A nanobody against the EthD domain-containing protein of Exidia glandulosa

An arginine on one of the target's helices is the landmark of this site, offering both a positive charge and a long stem to pack against. Around it lie small and hydrophobic helix residues, several charged side chains and a loop bearing a phenylalanine. The binder is a 118-residue nanobody, numbered sequentially rather than by an antibody scheme. All structures and outcomes here are model predictions, with no experimental test behind them.

Target sequence: MVPLVKFAIFLKRKEGLSVEAFNKQYAPSSSSHSNFSWSESHAALFKRIPIAQKNLVKYVQYHINAEASAIIGTVMPIVSFDGAAIFYARSQEELLAVFRHPEYLSVVVPDEESFIDRPASQVMVGYEEVKLESVQV

Starting nanobody: QVKLEESGGGLVQAGGSLRLSCAASGSTSGLLVVGWFRQAPGKEREFVADILLDLDKTYYADSVKGRFTIYRDNYKNTVYLQMNSLKPEDTAVYYCNAYDDETDKIYWGQGTQVTVSS

In the starting model, the target's Arg48 forms a salt bridge with binder Asp50 and lies against binder Phe37, Tyr99 and Ile106. Nearby, CDR1 covers the target's Ala44 and Leu45, and CDR2 reaches its Ser41 and Asp111. Each candidate carries mutations in the nanobody and is compared with the baseline, the best design up to that point.

D104Q, in CDR3, is predicted to be damaging, and the baseline stands. Binder Asp104 forms a salt bridge with the target's Lys47, which neutral glutamine cannot do. The candidate cannot be placed reliably on the target, so the lost charge pair is only a plausible explanation, and only for this version of the interface.

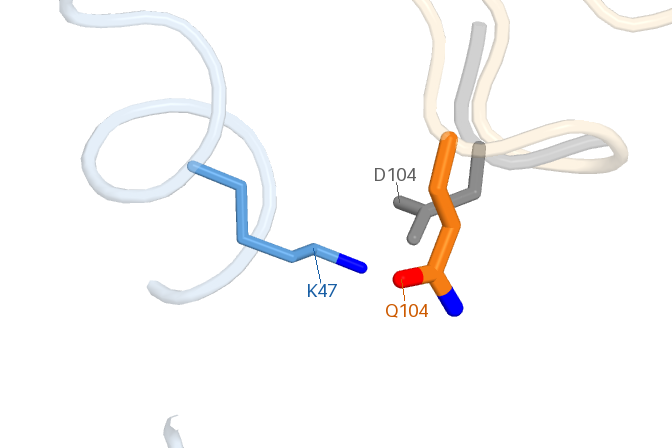
D104Q beside target Lys47, with the old side chain in gray, the new one in orange and target residues in blue. In every panel, a dashed line is a polar contact in that particular model; the text goes by what most predictions agree on, which may be fewer bonds.

With K57R/E102D, predicted binding is weaker, and neither mutation is kept. Lys57 in CDR2 pairs with the target's Asp111, while Glu102 in CDR3 has no consistent partner. Both mutations preserve charge and the binding mode is uncertain, so the contacts do not explain the decline.

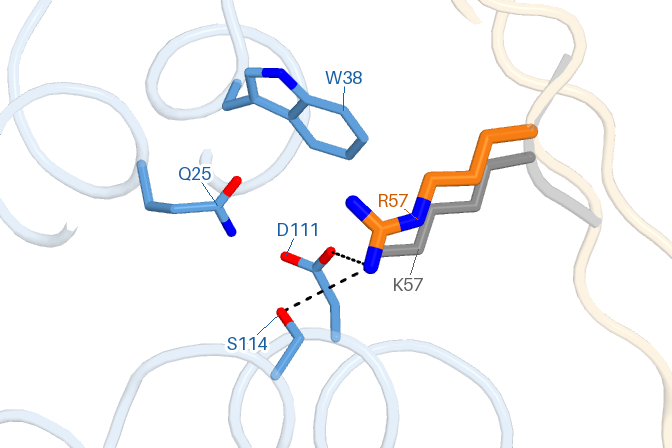
K57R with target Gln25, Trp38, Asp111 and Ser114.

L52N/Y59W, both in CDR2, is computed to be unfavorable and is dropped. Binder Leu52 rests on the target's Ser41, while Tyr59 lies across Leu45, Val107 and Pro110 and hydrogen-bonds to Asp111. Asparagine offers less nonpolar surface, and tryptophan adds bulk while removing the hydroxyl. Either could matter, but no dependable pose emerges.

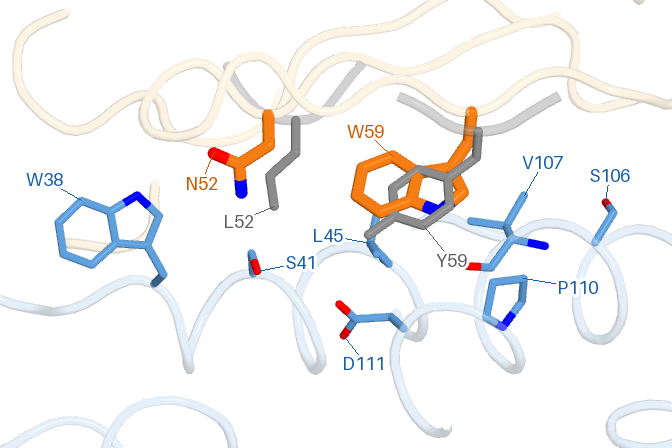
L52N/Y59W with target Ser41, Leu45, Val107, Pro110 and Asp111.

The G30S/K57R candidate is predicted to bind worse and is set aside. Gly30 in CDR1 has no regular target contact, though serine could restrict the loop's backbone. Arginine again replaces the lysine paired with the target's Asp111. With the placement unresolved, neither mutation can be singled out.

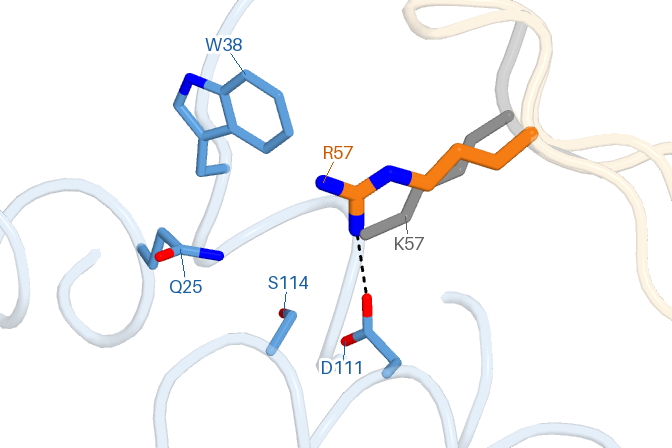
K57R near target Asp111, Ser114, Gln25 and Trp38.

D50H weakens predicted binding, leaving the baseline unchanged. Asp50 in CDR2 supplies the negative charge that meets the target's Arg48, whereas histidine is larger and mostly neutral. The candidate has no trustworthy pose, but this lone mutation suggests that the salt bridge matters.

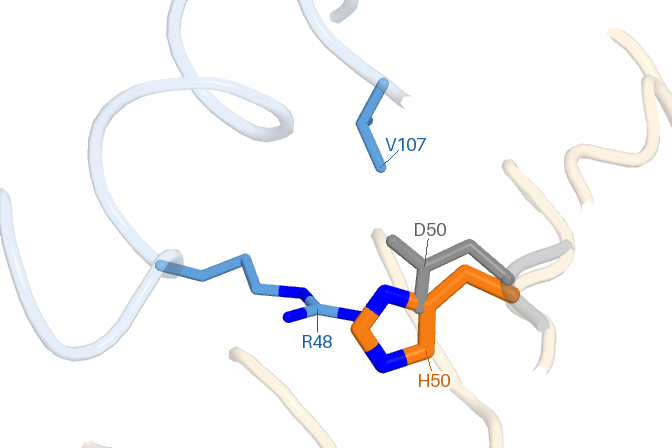
D50H overlaid on the earlier design's pose, with target Arg48 and Val107.

D50W/L52Q is also predicted to be damaging and is not retained. Tryptophan removes the same salt bridge to the target's Arg48, and glutamine puts a polar group where leucine meets the target's Ser41. The docking is uncertain and the effects are inseparable, although the result again fits a need for acid at binder position 50.

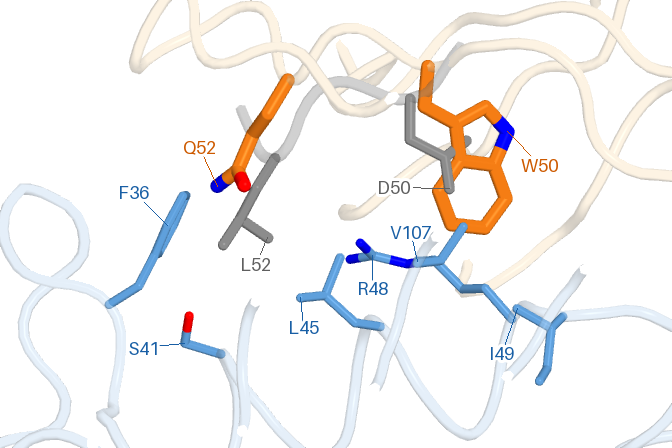
D50W/L52Q with target Ser41, Leu45, Arg48 and Val107.

K57R/D101N/E102D is predicted to be advantageous and becomes the baseline. Asp101 in CDR3 sits close to the target's Glu40, negative against negative. Its replacement, Asn101, hydrogen-bonds to that glutamate and lies against the target's Phe36. Binder Arg57 keeps the salt bridge to Asp111 and adds a hydrogen bond to Ser114, while Asp102 only grazes Phe36. Since K57R/E102D alone fares worse, D101N makes the difference here, probably by exchanging repulsion for a hydrogen bond.

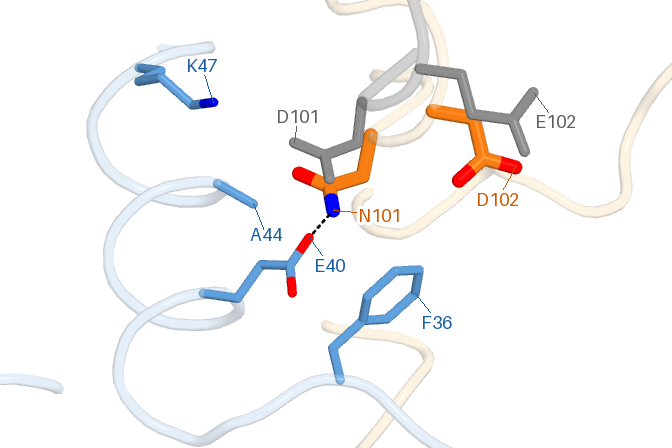
D101N/E102D with target Phe36, Glu40, Ala44 and Lys47.

For N101D/D104K, predicted binding is much weaker, and the baseline holds. Aspartate returns a negative charge to the position facing the target's Glu40, and lysine replaces the acid paired with the target's Lys47. Like charges at both places are a reasonable explanation, though there is no reliable structure to confirm it.

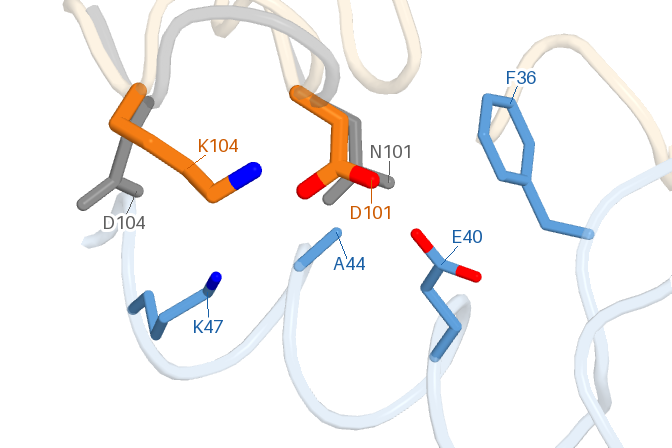
N101D/D104K overlaid on the earlier design's pose, with target Phe36, Glu40, Ala44 and Lys47.

L52F is computed to be favorable and is carried forward. In the baseline, binder Leu52 touches the target's Ser41 and Leu45. Phenylalanine covers these and Ala44 too, and its broad ring probably suits a helix face where small side chains leave room. The surrounding interface shifts as well. Binder Leu32 and Val33 leave Ala44, and Val33 also leaves Leu45. Framework Phe47 gains contact with the target's Ile49 and a backbone hydrogen bond to Glu103, although binder Glu46 now approaches that same acid.

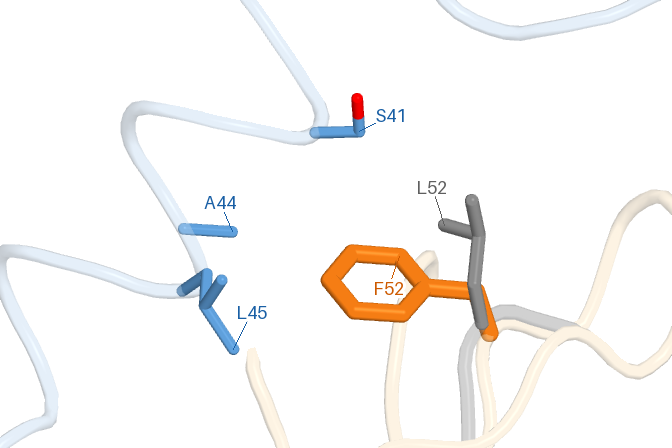
L52F with target Ser41, Ala44 and Leu45, the old binder overlaid on the new pose.

L32Q/R57K/D102E is predicted to bind far worse and is discarded. Leu32 in CDR1 now rests on the target's Phe36 and Glu40. Binder Arg57 only brushes Asn35, Phe36 and Ser41, and Asp102 has no lasting contact. Putting a polar side chain against Phe36 is the most obvious suspect, but three mutations and an unsettled pose leave the cause open.

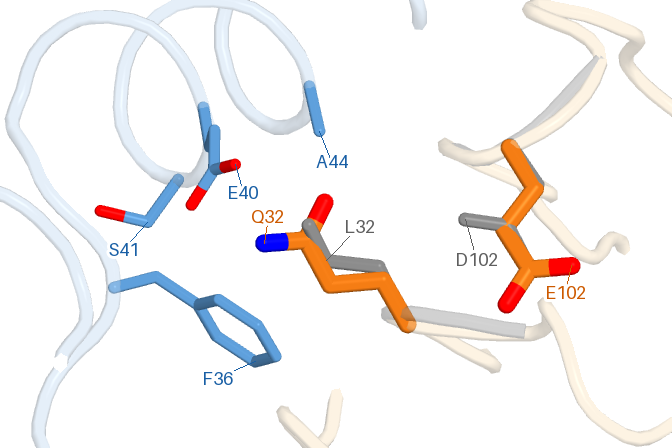
L32Q/D102E overlaid on the earlier design's pose, with target Phe36, Glu40, Ser41 and Ala44.

I106V, in CDR3, is computed to be strongly unfavorable, so isoleucine stays. Binder Ile106 lies against the target's Arg48. Valine is just one carbon smaller, yet the model can no longer place the nanobody with confidence. The extra reach may be needed to pack closely around the arginine.

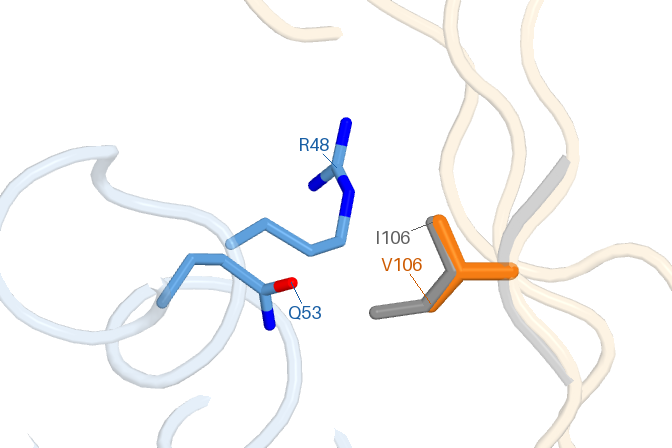
I106V overlaid on the earlier design's pose, with target Arg48 and Gln53.

With L31I/D104Q, predicted binding is stronger, and both mutations enter the baseline. Leu31 in CDR1 has no stable contact, whereas isoleucine just reaches the target's Phe36. Binder Gln104 gives up the salt bridge to the target's Lys47 and keeps only a glancing touch. These contacts do not explain the gain. D104Q alone is unfavorable in the starting design, so its effect may depend on the intervening mutations, or L31I may outweigh it.

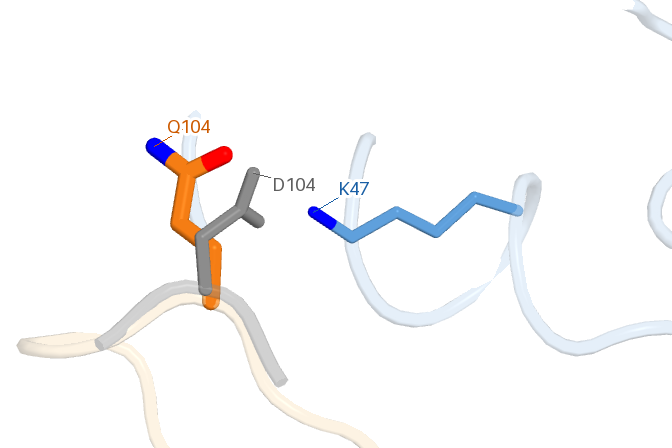
D104Q beside target Lys47.

S29N/V34P, in CDR1, is predicted to be very damaging and is not adopted. Binder Ser29 has a backbone hydrogen bond to the target's His33, and Val34 lightly touches Arg48. Asparagine could in principle keep a backbone bond, whereas proline removes an amide hydrogen and constrains the chain. A distorted loop is plausible, but no firm pose is available.

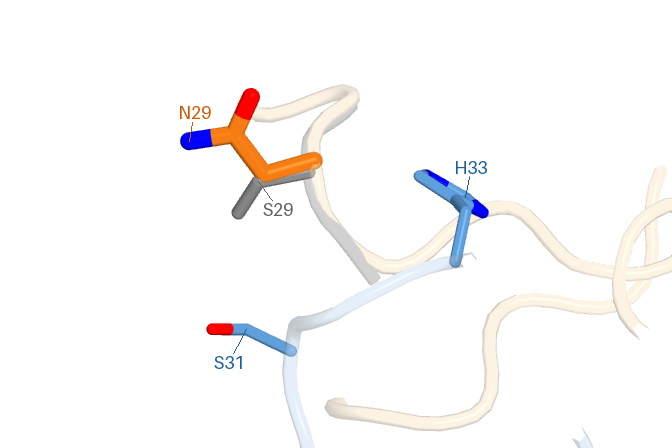
S29N overlaid on the earlier design's pose, with target Ser31 and His33.

F52R/Y59D/D102E makes predicted binding far weaker, and none of the three is kept. Binder Phe52 and Tyr59 both cover the target's Leu45, and Tyr59 also hydrogen-bonds to Asp111, while Asp102 has no regular partner. The candidate swaps both rings for charged groups, one of them an acid near Asp111. Its placement is unclear, but lost packing and repulsion could both contribute.

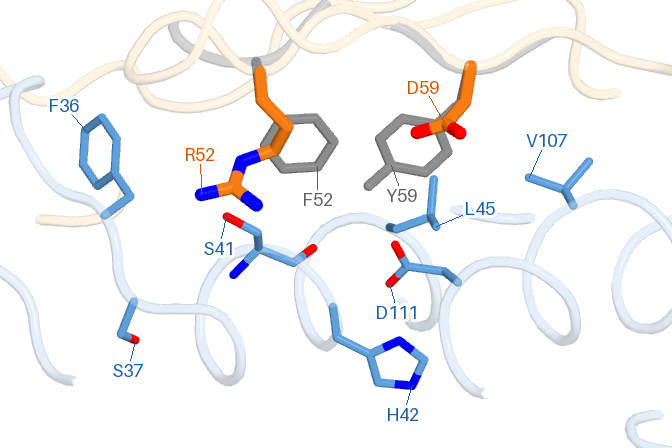
F52R/Y59D overlaid on the earlier design's pose, with target Ser41, Leu45, Val107 and Asp111.

I31L/L32Q is predicted to bind much worse, so the baseline remains. Binder Ile31 skims the target's Phe36 and Leu32 sits against it, and the candidate yields no convincing pose. Both candidates containing L32Q fall steeply, which suggests that Phe36 prefers a hydrophobic neighbor there, although neither tests the mutation alone.

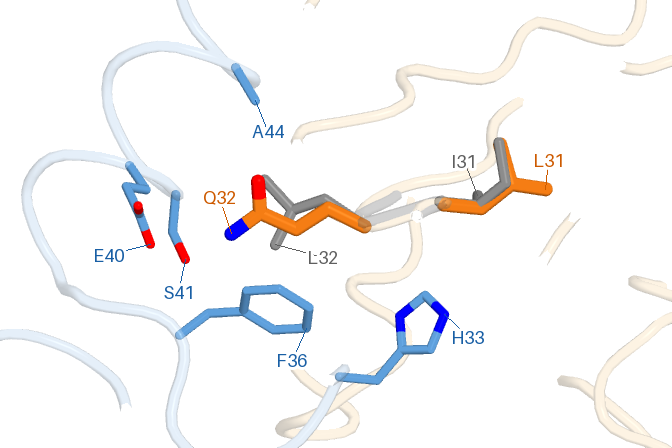
I31L/L32Q overlaid on the earlier design's pose, with target His33, Phe36 and Glu40.

F52L is computed to be highly unfavorable, and phenylalanine is retained. The reversion removes the ring spanning the target's Ser41, Ala44 and Leu45, and the pose becomes uncertain. Phenylalanine has now outperformed leucine as a single mutation in both directions, suggesting that this patch needs the broader surface.

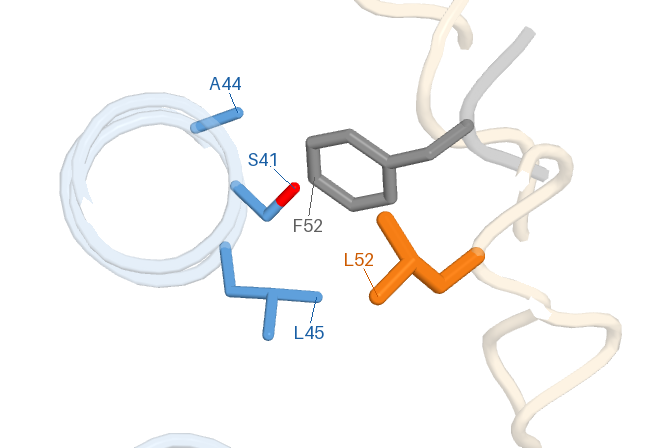
F52L with target Ser41, Ala44 and Leu45.

The L55G/N97D candidate is predicted to bind better and becomes the baseline. In this pose, neither leucine nor glycine at CDR2 position 55 holds a target contact. At the base of CDR3, Asn97 hydrogen-bonds to the target's Arg48, and aspartate turns that into a salt bridge with almost no change in shape. The added charge is the likelier source of the gain, though glycine may also help the loop turn.

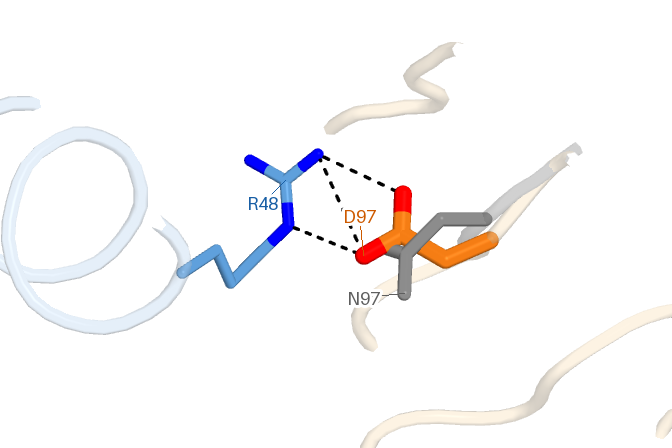
N97D beside target Arg48.

For R57A/D97N, predicted binding is far weaker, and the baseline is kept. Alanine cannot make the hydrogen bond that binder Arg57 now forms with the target's Ser41, and asparagine gives up the salt bridge to Arg48. No secure pose results. The outcome fits a role for either interaction without separating them.

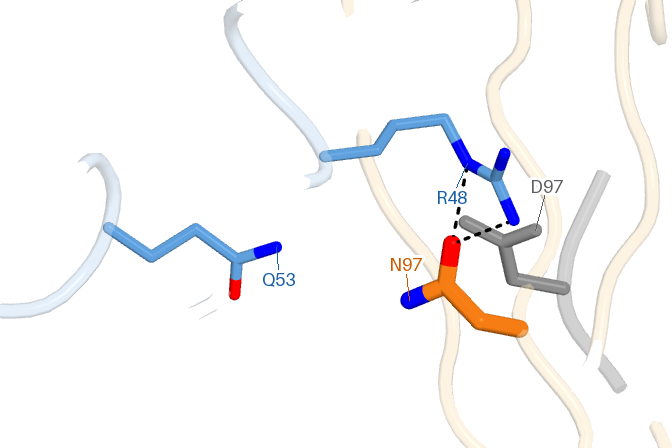
D97N with target Arg48 and Gln53.

The best design overall carries L31I/L52F/L55G/K57R/N97D/D101N/E102D/D104Q. It is predicted to bind far better than the starting nanobody, and its interface is modelled with confidence.

Final nanobody: QVKLEESGGGLVQAGGSLRLSCAASGSTSGILVVGWFRQAPGKEREFVADIFLDGDRTYYADSVKGRFTIYRDNYKNTVYLQMNSLKPEDTAVYYCDAYDNDTQKIYWGQGTQVTVSS

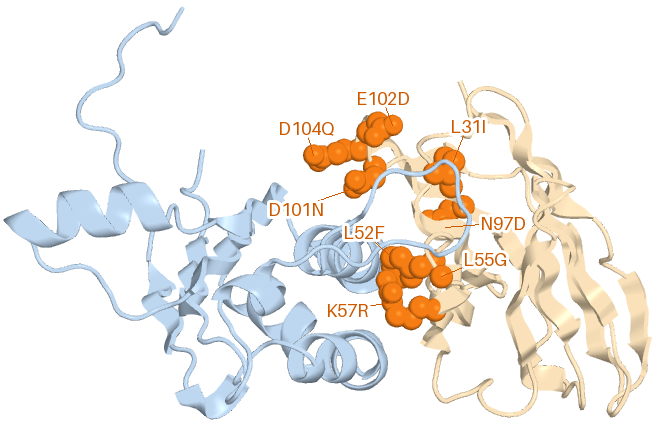
The final complex, with the target in pale blue, the binder in pale orange and side chains that differ from the start as orange spheres.

For this target, the predictions favor an interface built around its Arg48. Binder acids at positions 50 and 97 meet the charge, while Val33, Phe37, Tyr99 and Ile106 pack around the residue, with isoleucine preferred to valine at 106. The target's Ser41, Ala44 and Leu45 are best covered by an aromatic ring at binder position 52, and its Glu40 suits a neutral hydrogen-bonding amide at 101. Less directly supported are a hydrophobic residue at 32 against the target's Phe36, tyrosine at 59 spanning Leu45, Val107 and Asp111, and arginine at 57, whose partners shift between models. The framework also contributes, with Phe47 against the target's Ile49 and Val107 and Glu44 paired with Lys54, though neither position is varied here.

The predictions argue against removing the acids beside Arg48, trimming the side chains at binder positions 52 and 106, or facing the target's Glu40 with a negative charge. Polar replacements at 32 and 52, proline at 34 and lysine at 104 appear only in unfavorable combinations and deserve caution. The salt bridge to the target's Lys47 appears useful in the starting design but dispensable in the final one.